# Substitutions in a nanobody against a cupin domain

The target is a cupin type-2 domain-containing protein from Actinomycetota.

Target sequence: MGRHPVYLESMDMLPVEITTATETLRVGSELATVLATTEETNGDLFAVELQMPPGGGPPVMHRHAPSEIYRVLSGEFAFYITGPDGTTTRRVAGAGETVTLAGDTPHTVRNESTEDAVAFQVHAPGGPMEGFIRSAAELAADHPPTIEEVLDIAERNGIELLGPVPDVHPSW

Starting nanobody, numbered sequentially: QVQLVESGGGLVRTGGSLRLSCAASGSSYPAPRMKWYRQAPGLQREWIATIDLGGYTYYASSVEGRFTGSRENEETVYLYLNNLEPEDTAVYYCEVDVALFDFGYWGQGTQVTVSS

Co-folded model of the target and the binder:
């Protein structure tokens, strides 16, 4: 007999259940498998497993109020993070490593390697990024989105675009 | 509206070279991030190169050392295909990213055929 959630039965909700995630949202070249929705966590968290192909990732620096955590499961991600002093650094995280992005930290993340990269990713609070990701997946379903459409969903979900990624790559 | 036009494909012999070009017009960013993909018959589309804002490039391991990407100007990028092998036969596509996403507009593709 499985676990019986304490408050599930009244209106159904439940508290704790082991599930297999089946919802997948395509956001550009990336796949987000939904592990926990904002609604399931009373607004607190949105969690996904993110798969980012080689060359993928947001093309511009951005920021937003929700904090993010990445736990890298396979491959590697390059994080560009702007610190309080305005300096942007590039840091690579591979399997078994964790990156924490406090809310409003300017950043982007991309896969500069030749293999797929996979991470467990959590957003807190969950609403803004879940809203953004679902709107993005919907826009991409039928046609390439226009720049105006992308800017609109970013604004509605509190995502600020900050411009080009600074060149911090090692020179040869 | 963003529009992309690929060109430069053709038939070459093993060991030959080609230069592909992609012109993207109507983008709201100067020098937008652009990517090259290819699709061989019966296979899925494969990422092969990314040309970043400002012209920095990254390559798939299958083509690194043989293919070189470059940005000509704010709208046009090239892909130089060197030392071509029959396995490089494919339709080559250019894609330009839109703002916050790594997706956007695609061209119609240009065919590259490498004969033995």
């Amino acid at each position: 007999m499985g676990r019986h959630p304490v408050y599930l039965e009244s209106m159904d909700m439940l508290p704790v259940e082991i599930t297999t995630a089946t919802e997948t949202l395509r956001v550009g070249s990336e796949l987000a498998t939904v592990l926990a929705t904002t609604e399931e966590t009373n607004g607190d968290l949105f969690a996904v497993e993110l798969q980012m192909p080689p060359g993928g990732g947001p093309p511009v620096m951005h920021r937003h109020a929700p904090s993010e955590i990445y736990r890298v499961l396979s491959g590697e991600f390059a994080f560009y993070i702007t610190g309080p002093d305005g300096t942007t650094t590039r840091r690579v995280a591979g399997a078994g490593e964790t990156v924490t992005l406090a809310g409003d930290t300017p950043h982007t993340v991309r896969n500069e390697s030749t293999e797929d990269a996979v991470a467990f990713q959590v957003h807190a609070p969950g609403g803004p990024m879940e809203g953004f990701i679902r709107s993005a997946a919907e826009l991409a379903a039928d046609h390439p989105p226009t720049i105006e459409e992308v800017l609109d969903i970013a604004e509605r979900n509190g995502i600020e675009l900050l411009g080009p990624v600074p060149d911090v790559h090692p020179s040869w | 509206q963003v529009q992309l036009v690929e060109s430069g494909g053709g038939l070459v012999r093993t060991g030959g070279s080609l230069r592909l070009s992609c012109a993207a017009s109507g983008s709201s960013y100067p020098a937008p991030r652009m990517k090259w993909y290819r699709q061989a018959p019966g296979l899925q589309r494969e990422w092969i190169a990314t040309i970043d804002l400002g012209g920095y490039t990254y390559y798939a391991s299958s083509v690194e050392g043989r293919f070189t990407g470059s940005r000509e100007n704010e709208e046009t990028v090239y892909l130089y295909l060197n030392n071509l092998e029959p396995e490089d036969t494919a339709v080559y596509y250019c894609e330009v990213d839109v703002a916050l996403f790594d997706f956007g507009y695609w061209g119609q593709g240009t065919q590259v055929t490498v004969s033995s």

Every structure and binding outcome here is computed; nothing has been measured.

## Phe103Leu and Tyr105Asn

In the binder's CDR3, Phe103 rests against target Val27, Gly28, Ala140 and Pro145, and Tyr105 against Pro144. Do these substitutions make a better or worse binder?

Prediction: Worse. Both replacements only graze the target, suggesting that the smaller side chains cover this surface poorly. The starting design remains the running best.

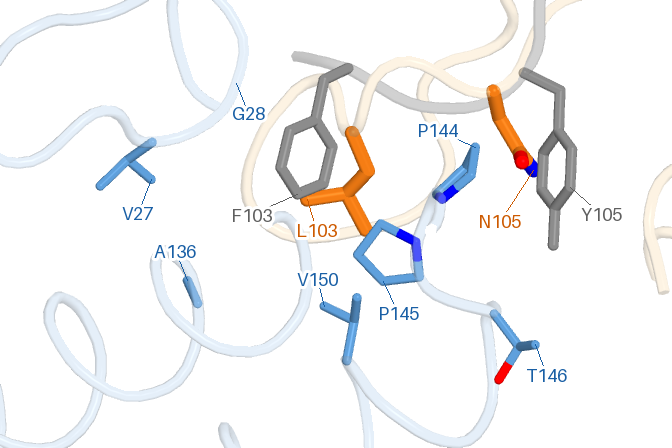
Phe103Leu and Tyr105Asn near target Val27, Pro144 and Pro145, with old side chains gray, new ones orange and target residues blue. Each close-up shows one of several predicted models, with close polar atoms joined by dashes; the discussion ignores those that don't recur across predictions.

## Tyr58Arg and Phe101Asn

CDR2's Tyr58 hydrogen-bonds to target Arg110 and touches Glu112, while CDR3's Phe101 meets Val27 and Phe132. How would this pair change engagement?

Prediction: It weakens sharply, and no reliable bound arrangement emerges. Charge repulsion from target Arg110 and lost hydrophobic packing are both plausible causes.

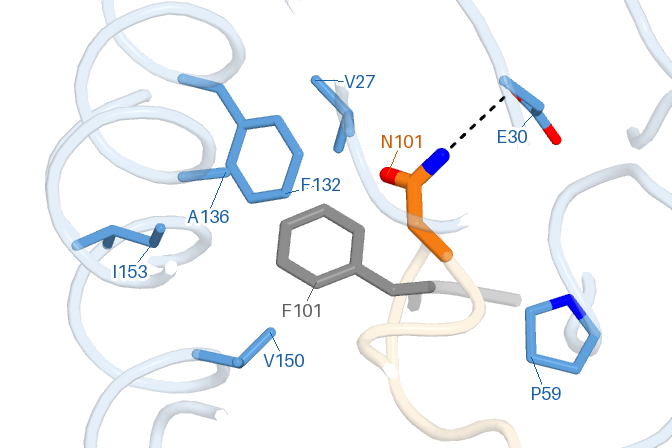
Phe101Asn near target Val27 and Phe132.

## Tyr58His and Leu100Gln

Tyr58 again starts beside target Arg110 and Glu112, and CDR3's Leu100 brushes a hydrophobic patch including Phe132 and Leu161. Would this variant bind weaker or stronger than the running best?

Prediction: Weaker, most likely. His58 barely reaches target Glu112 and loses Arg110. Gln100 settles against Phe132 and Leu161, but its polar amide may suit them poorly.

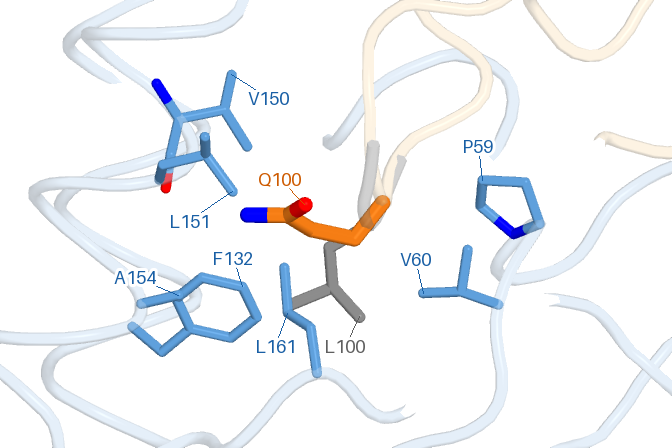
Leu100Gln near target Phe132 and Leu161.

## Pro32Ala and Gly54Ser

Neither CDR1's Pro32 nor CDR2's Gly54 touches the target consistently. Is the binder better or worse with both replaced?

Prediction: Better, and this becomes the running best. Ser54 reaches target Asp167, while Ala32 still has no steady partner. The added contact may help, as might altered loop flexibility.

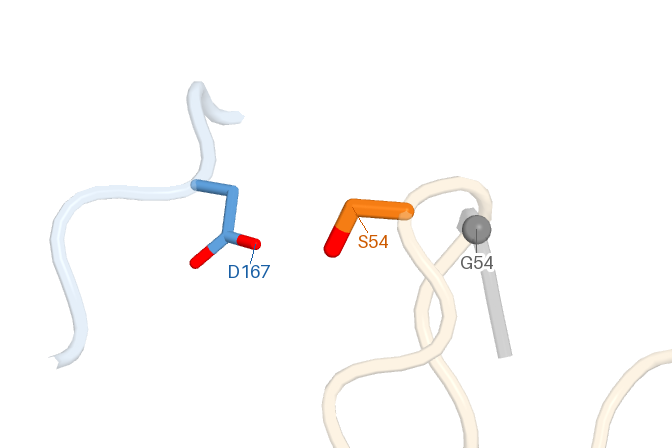
Gly54Ser beside target Asp167.

## Tyr56Arg and Leu100Phe

CDR2's Tyr56 lies against target His169, and Leu100 now nestles among His62, Phe132, Ile159 and Leu161. What happens to engagement?

Prediction: It weakens. Phe100 keeps most of its neighbors, but Arg56 gives up target His169 and brings positive charge near Arg110, a likely penalty. Binder Lys35 and Trp47 also lose their hold on target Gly55.

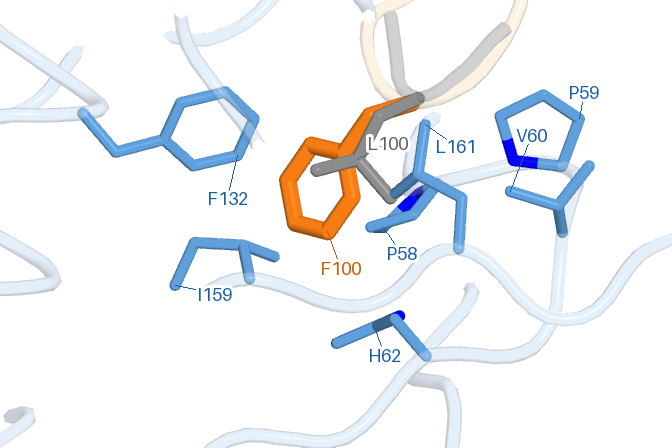
Leu100Phe among target Pro58, His62, Phe132 and Leu161.

## Thr50Ile, Ala99Trp and Tyr105Phe

CDR2's Thr50 skims target Gly55. In CDR3, Ala99 touches target Val150 and Tyr105 hydrogen-bonds to the Pro145 backbone. Would binding be weaker or stronger?

Prediction: Much weaker, with no dependable model of the complex. Tryptophan may be too bulky at 99, and Phe105 lacks the hydrogen-bonding hydroxyl, but the three effects cannot be separated.

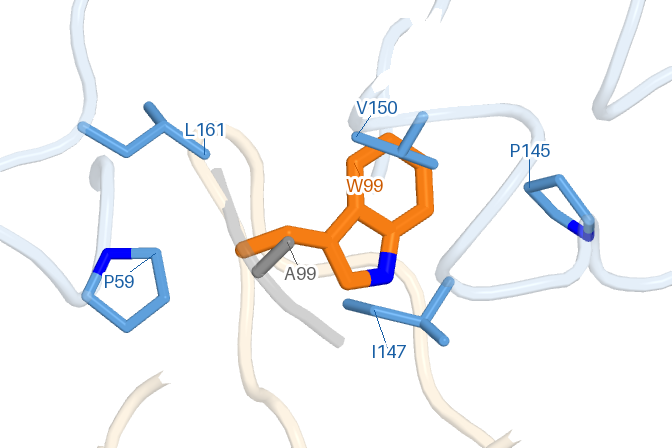
Ala99Trp near target Pro59, Val150 and Leu161.

## Tyr58Phe and Val98Tyr

Tyr58 now leans on target Glu112, and CDR3's Val98 on Ile147. Does this pair give a better or worse binder?

Prediction: Better, and both substitutions are carried forward. Each keeps its partner, and binder Tyr29 gains target Leu151. Tyrosine may cover Ile147 more fully than valine, while the hydroxyl at 58 appears dispensable.

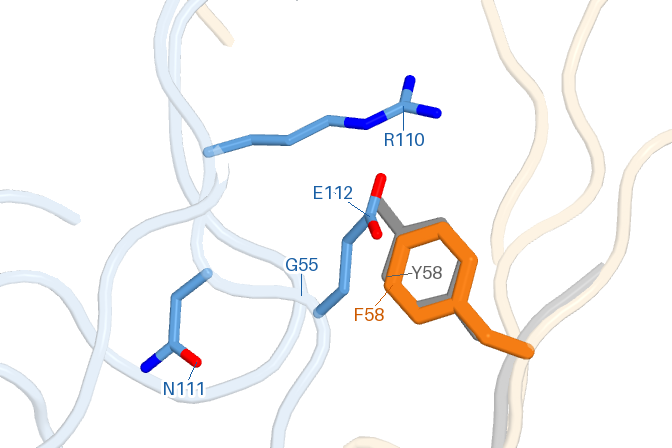
Tyr58Phe beside target Arg110 and Glu112.

## Tyr29Glu, Phe101Met and Asp102Arg

CDR1's Tyr29 covers target Ile147 and Leu151. In CDR3, Phe101 meets target Val27 and Phe132, and Asp102 hydrogen-bonds to Ser29, close to the like-charged Glu30. How does engagement respond?

Prediction: It weakens greatly. Glu29 loses target Leu151, Met101 shifts to Ala136 and Val150, and Arg102 drops the Ser29 hydrogen bonds. These losses apparently outweigh any relief of repulsion from Glu30.

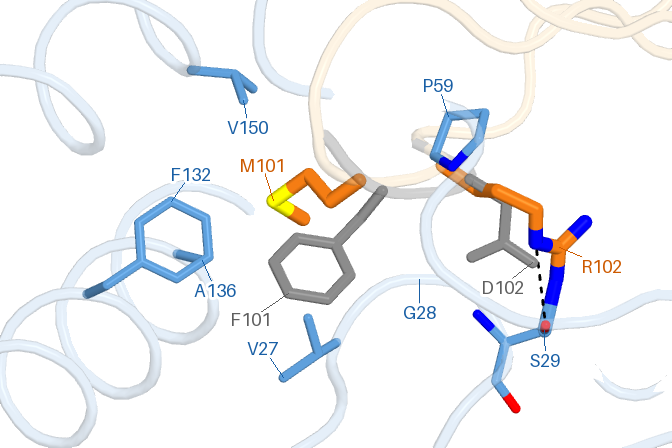
Asp102Arg and Phe101Met near target Val27, Ser29 and Phe132.

## Leu100Phe and Phe101Pro

Leu100 sits among target His62, Phe132, Ile159 and Leu161, with Phe101 against Val27 and Phe132. Would this variant bind weaker or stronger?

Prediction: Stronger, most likely, making it the running best. Both positions keep their partners, with Phe100 adding target Pro58 and Pro101 adding Ala136 and Ile153. Fuller packing and a stiffer loop could both contribute. Leu100Phe fared worse alongside Tyr56Arg, so its companion substitution seems to matter.

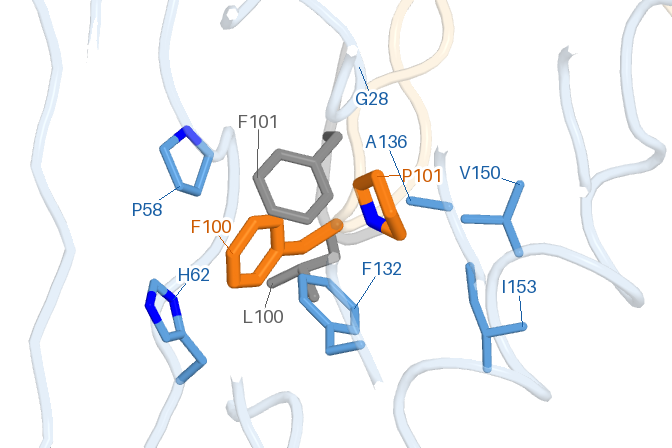
Leu100Phe and Phe101Pro near target Pro58, Phe132 and Ala136.

## Tyr29Glu and Tyr105Asp

Tyr29 spans target Ile147 and Leu151, while Tyr105 touches Ile147 and hydrogen-bonds to the Pro145 backbone. Do two acidic replacements make a better or worse binder?

Prediction: Far worse. Glu29 retains only target Ile147, and Asp105 merely grazes Pro144. Carboxylates are probably poor replacements for rings on this hydrophobic surface.

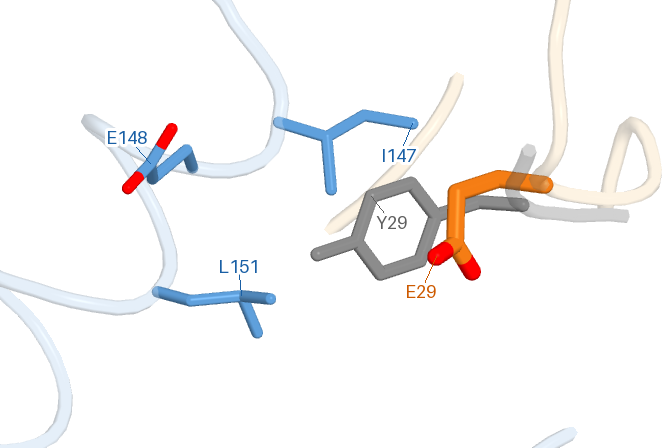
Tyr29Glu near target Ile147, Glu148 and Leu151.

## Thr50Ala and Ala99Asp

Thr50 lightly touches target Gly55, and Ala99 brushes Pro59, Val150, Leu151 and Leu161. How would these substitutions affect engagement?

Prediction: It weakens. Ala50 has no steady contact, and Asp99 sits loosely among nonpolar residues. Placing a charge there without a partner is the likely cost.

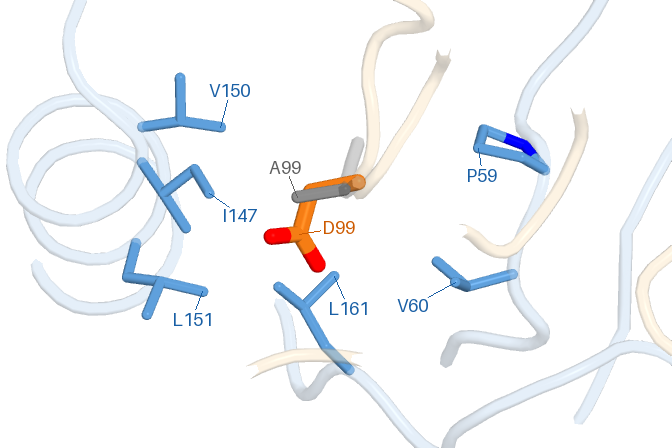
Ala99Asp among target Pro59, Val150 and Leu161.

## Arg33Gln, Asp97Ala and Ala99Val

CDR1's Arg33 hydrogen-bonds to the target's Gly57 backbone and, like CDR3's Asp97, rests on Pro59. Ala99 only skims its hydrophobic neighbors. Is binding weaker or stronger?

Prediction: Stronger, most likely, and all three are kept. Gln33 and Ala97 stay on target Pro59, and Val99 fits against Val150 and Leu161. Arg33's hydrogen bond goes, but binder Asp102 gains one to Gly57 and framework Ser61 gains one to Thr114. Snugger packing and fewer charges around Pro59 may both help.

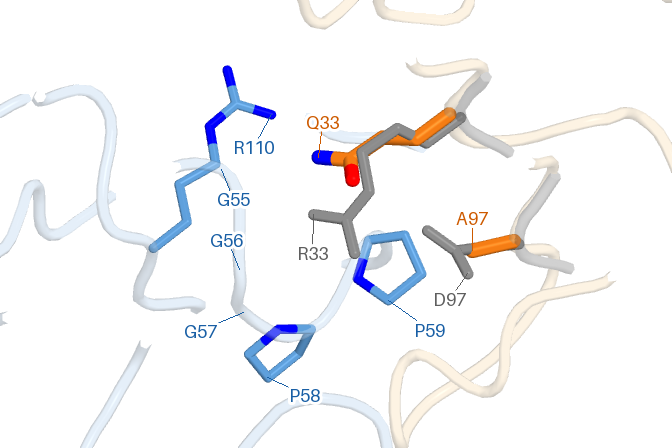
Arg33Gln and Asp97Ala near target Gly57, Pro59 and Arg110.

## Ser27Arg and Tyr98Phe

CDR1's Ser27 just reaches target Ile147, against which Tyr98 sits. Is the resulting binder better or worse?

Prediction: Worse. Arg27 finds no steady partner, Phe98 stays on target Ile147, and binder Ser61 loses its bond to Thr114. These small contact changes do not clearly explain the result.

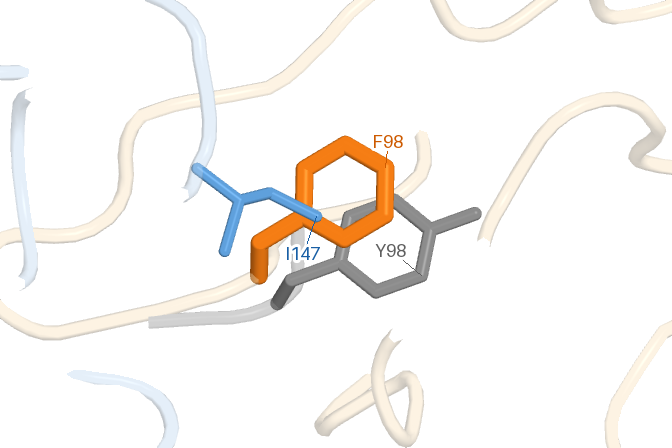
Tyr98Phe beside target Ile147.

## Lys35Leu and Phe58Leu

CDR1's Lys35 hydrogen-bonds to the target's Gly55 backbone, and Phe58 now lies against Arg110 and Glu112. What do two leucines do to engagement?

Prediction: They weaken it greatly. Leu35 touches target Gly55 but cannot make that hydrogen bond, Leu58 loses Arg110, and Ser61 again lets go of Thr114. Either substitution could account for much of the decline.

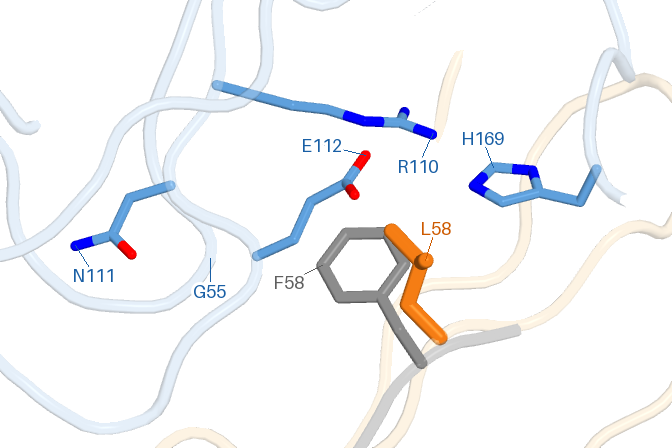
Phe58Leu near target Arg110 and Glu112.

## Tyr29Thr and Tyr98Phe

Both binder tyrosines contact target Ile147, and Tyr29 also reaches Leu151. Would this variant bind weaker or stronger than the running best?

Prediction: Weaker, most likely. Phe98 keeps its contact, but Thr29 seems too short to hold either partner. Tyr98Phe appears in two weaker designs, so its missing hydroxyl may matter too.

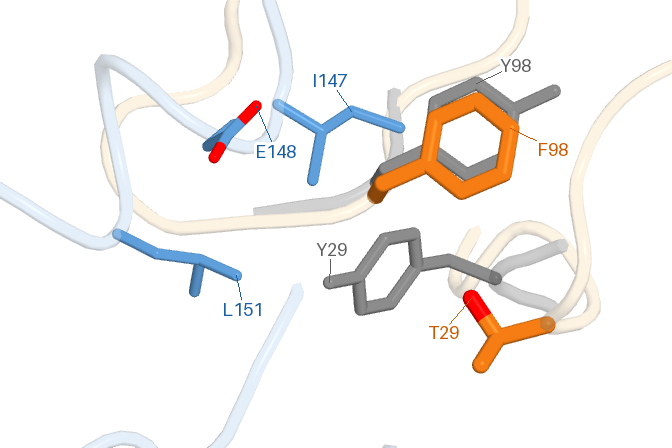
Tyr98Phe and Tyr29Thr near target Ile147 and Leu151.

## The final design

The overall best carries Pro32Ala, Arg33Gln, Gly54Ser, Tyr58Phe, Asp97Ala, Val98Tyr, Ala99Val, Leu100Phe and Phe101Pro. It is predicted to bind far better than the starting nanobody, with a confidently modelled interface.

Final sequence: QVQLVESGGGLVRTGGSLRLSCAASGSSYPAAQMKWYRQAPGLQREWIATIDLSGYTFYASSVEGRFTGSRENEETVYLYLNNLEPEDTAVYYCEVAYVFPDFGYWGQGTQVTVSS

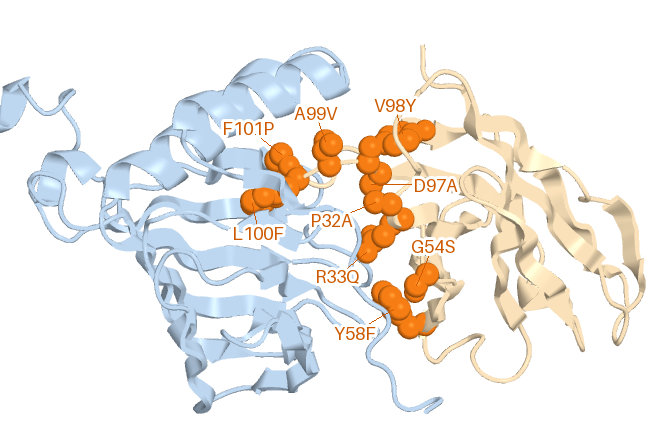
The final complex, with the target pale blue, the binder pale orange and side chains that differ from the start as orange spheres.

## What this target wants

The predictions favor a largely hydrophobic CDR3, though substitutions were always tested in combination. Binder Val99, Phe100 and Pro101 fill the surface around target Phe132, Val150 and Leu161, and Phe103 covers Ala140 and Pro145. Tyrosines at binder positions 29 and 98 suit target Ile147, and another at 105 bonds to the Pro145 backbone. Neutral residues at 33 and 97 suit target Pro59.

The favored designs also keep their polar anchors: binder Lys35 to target Gly55, Asp102 to Ser29, and Asp52 in a salt bridge with Arg110. Nearby, binder Tyr56 and Phe58 lay rings against target His169 and Arg110, respectively, and Ser54 reaches Asp167.

The predictions argue against arginine at binder positions 56 or 58, acidic residues at 29, 99 or 105, polar amides at 100 or 101, tryptophan at 99, and smaller side chains at 29, 58 or 103.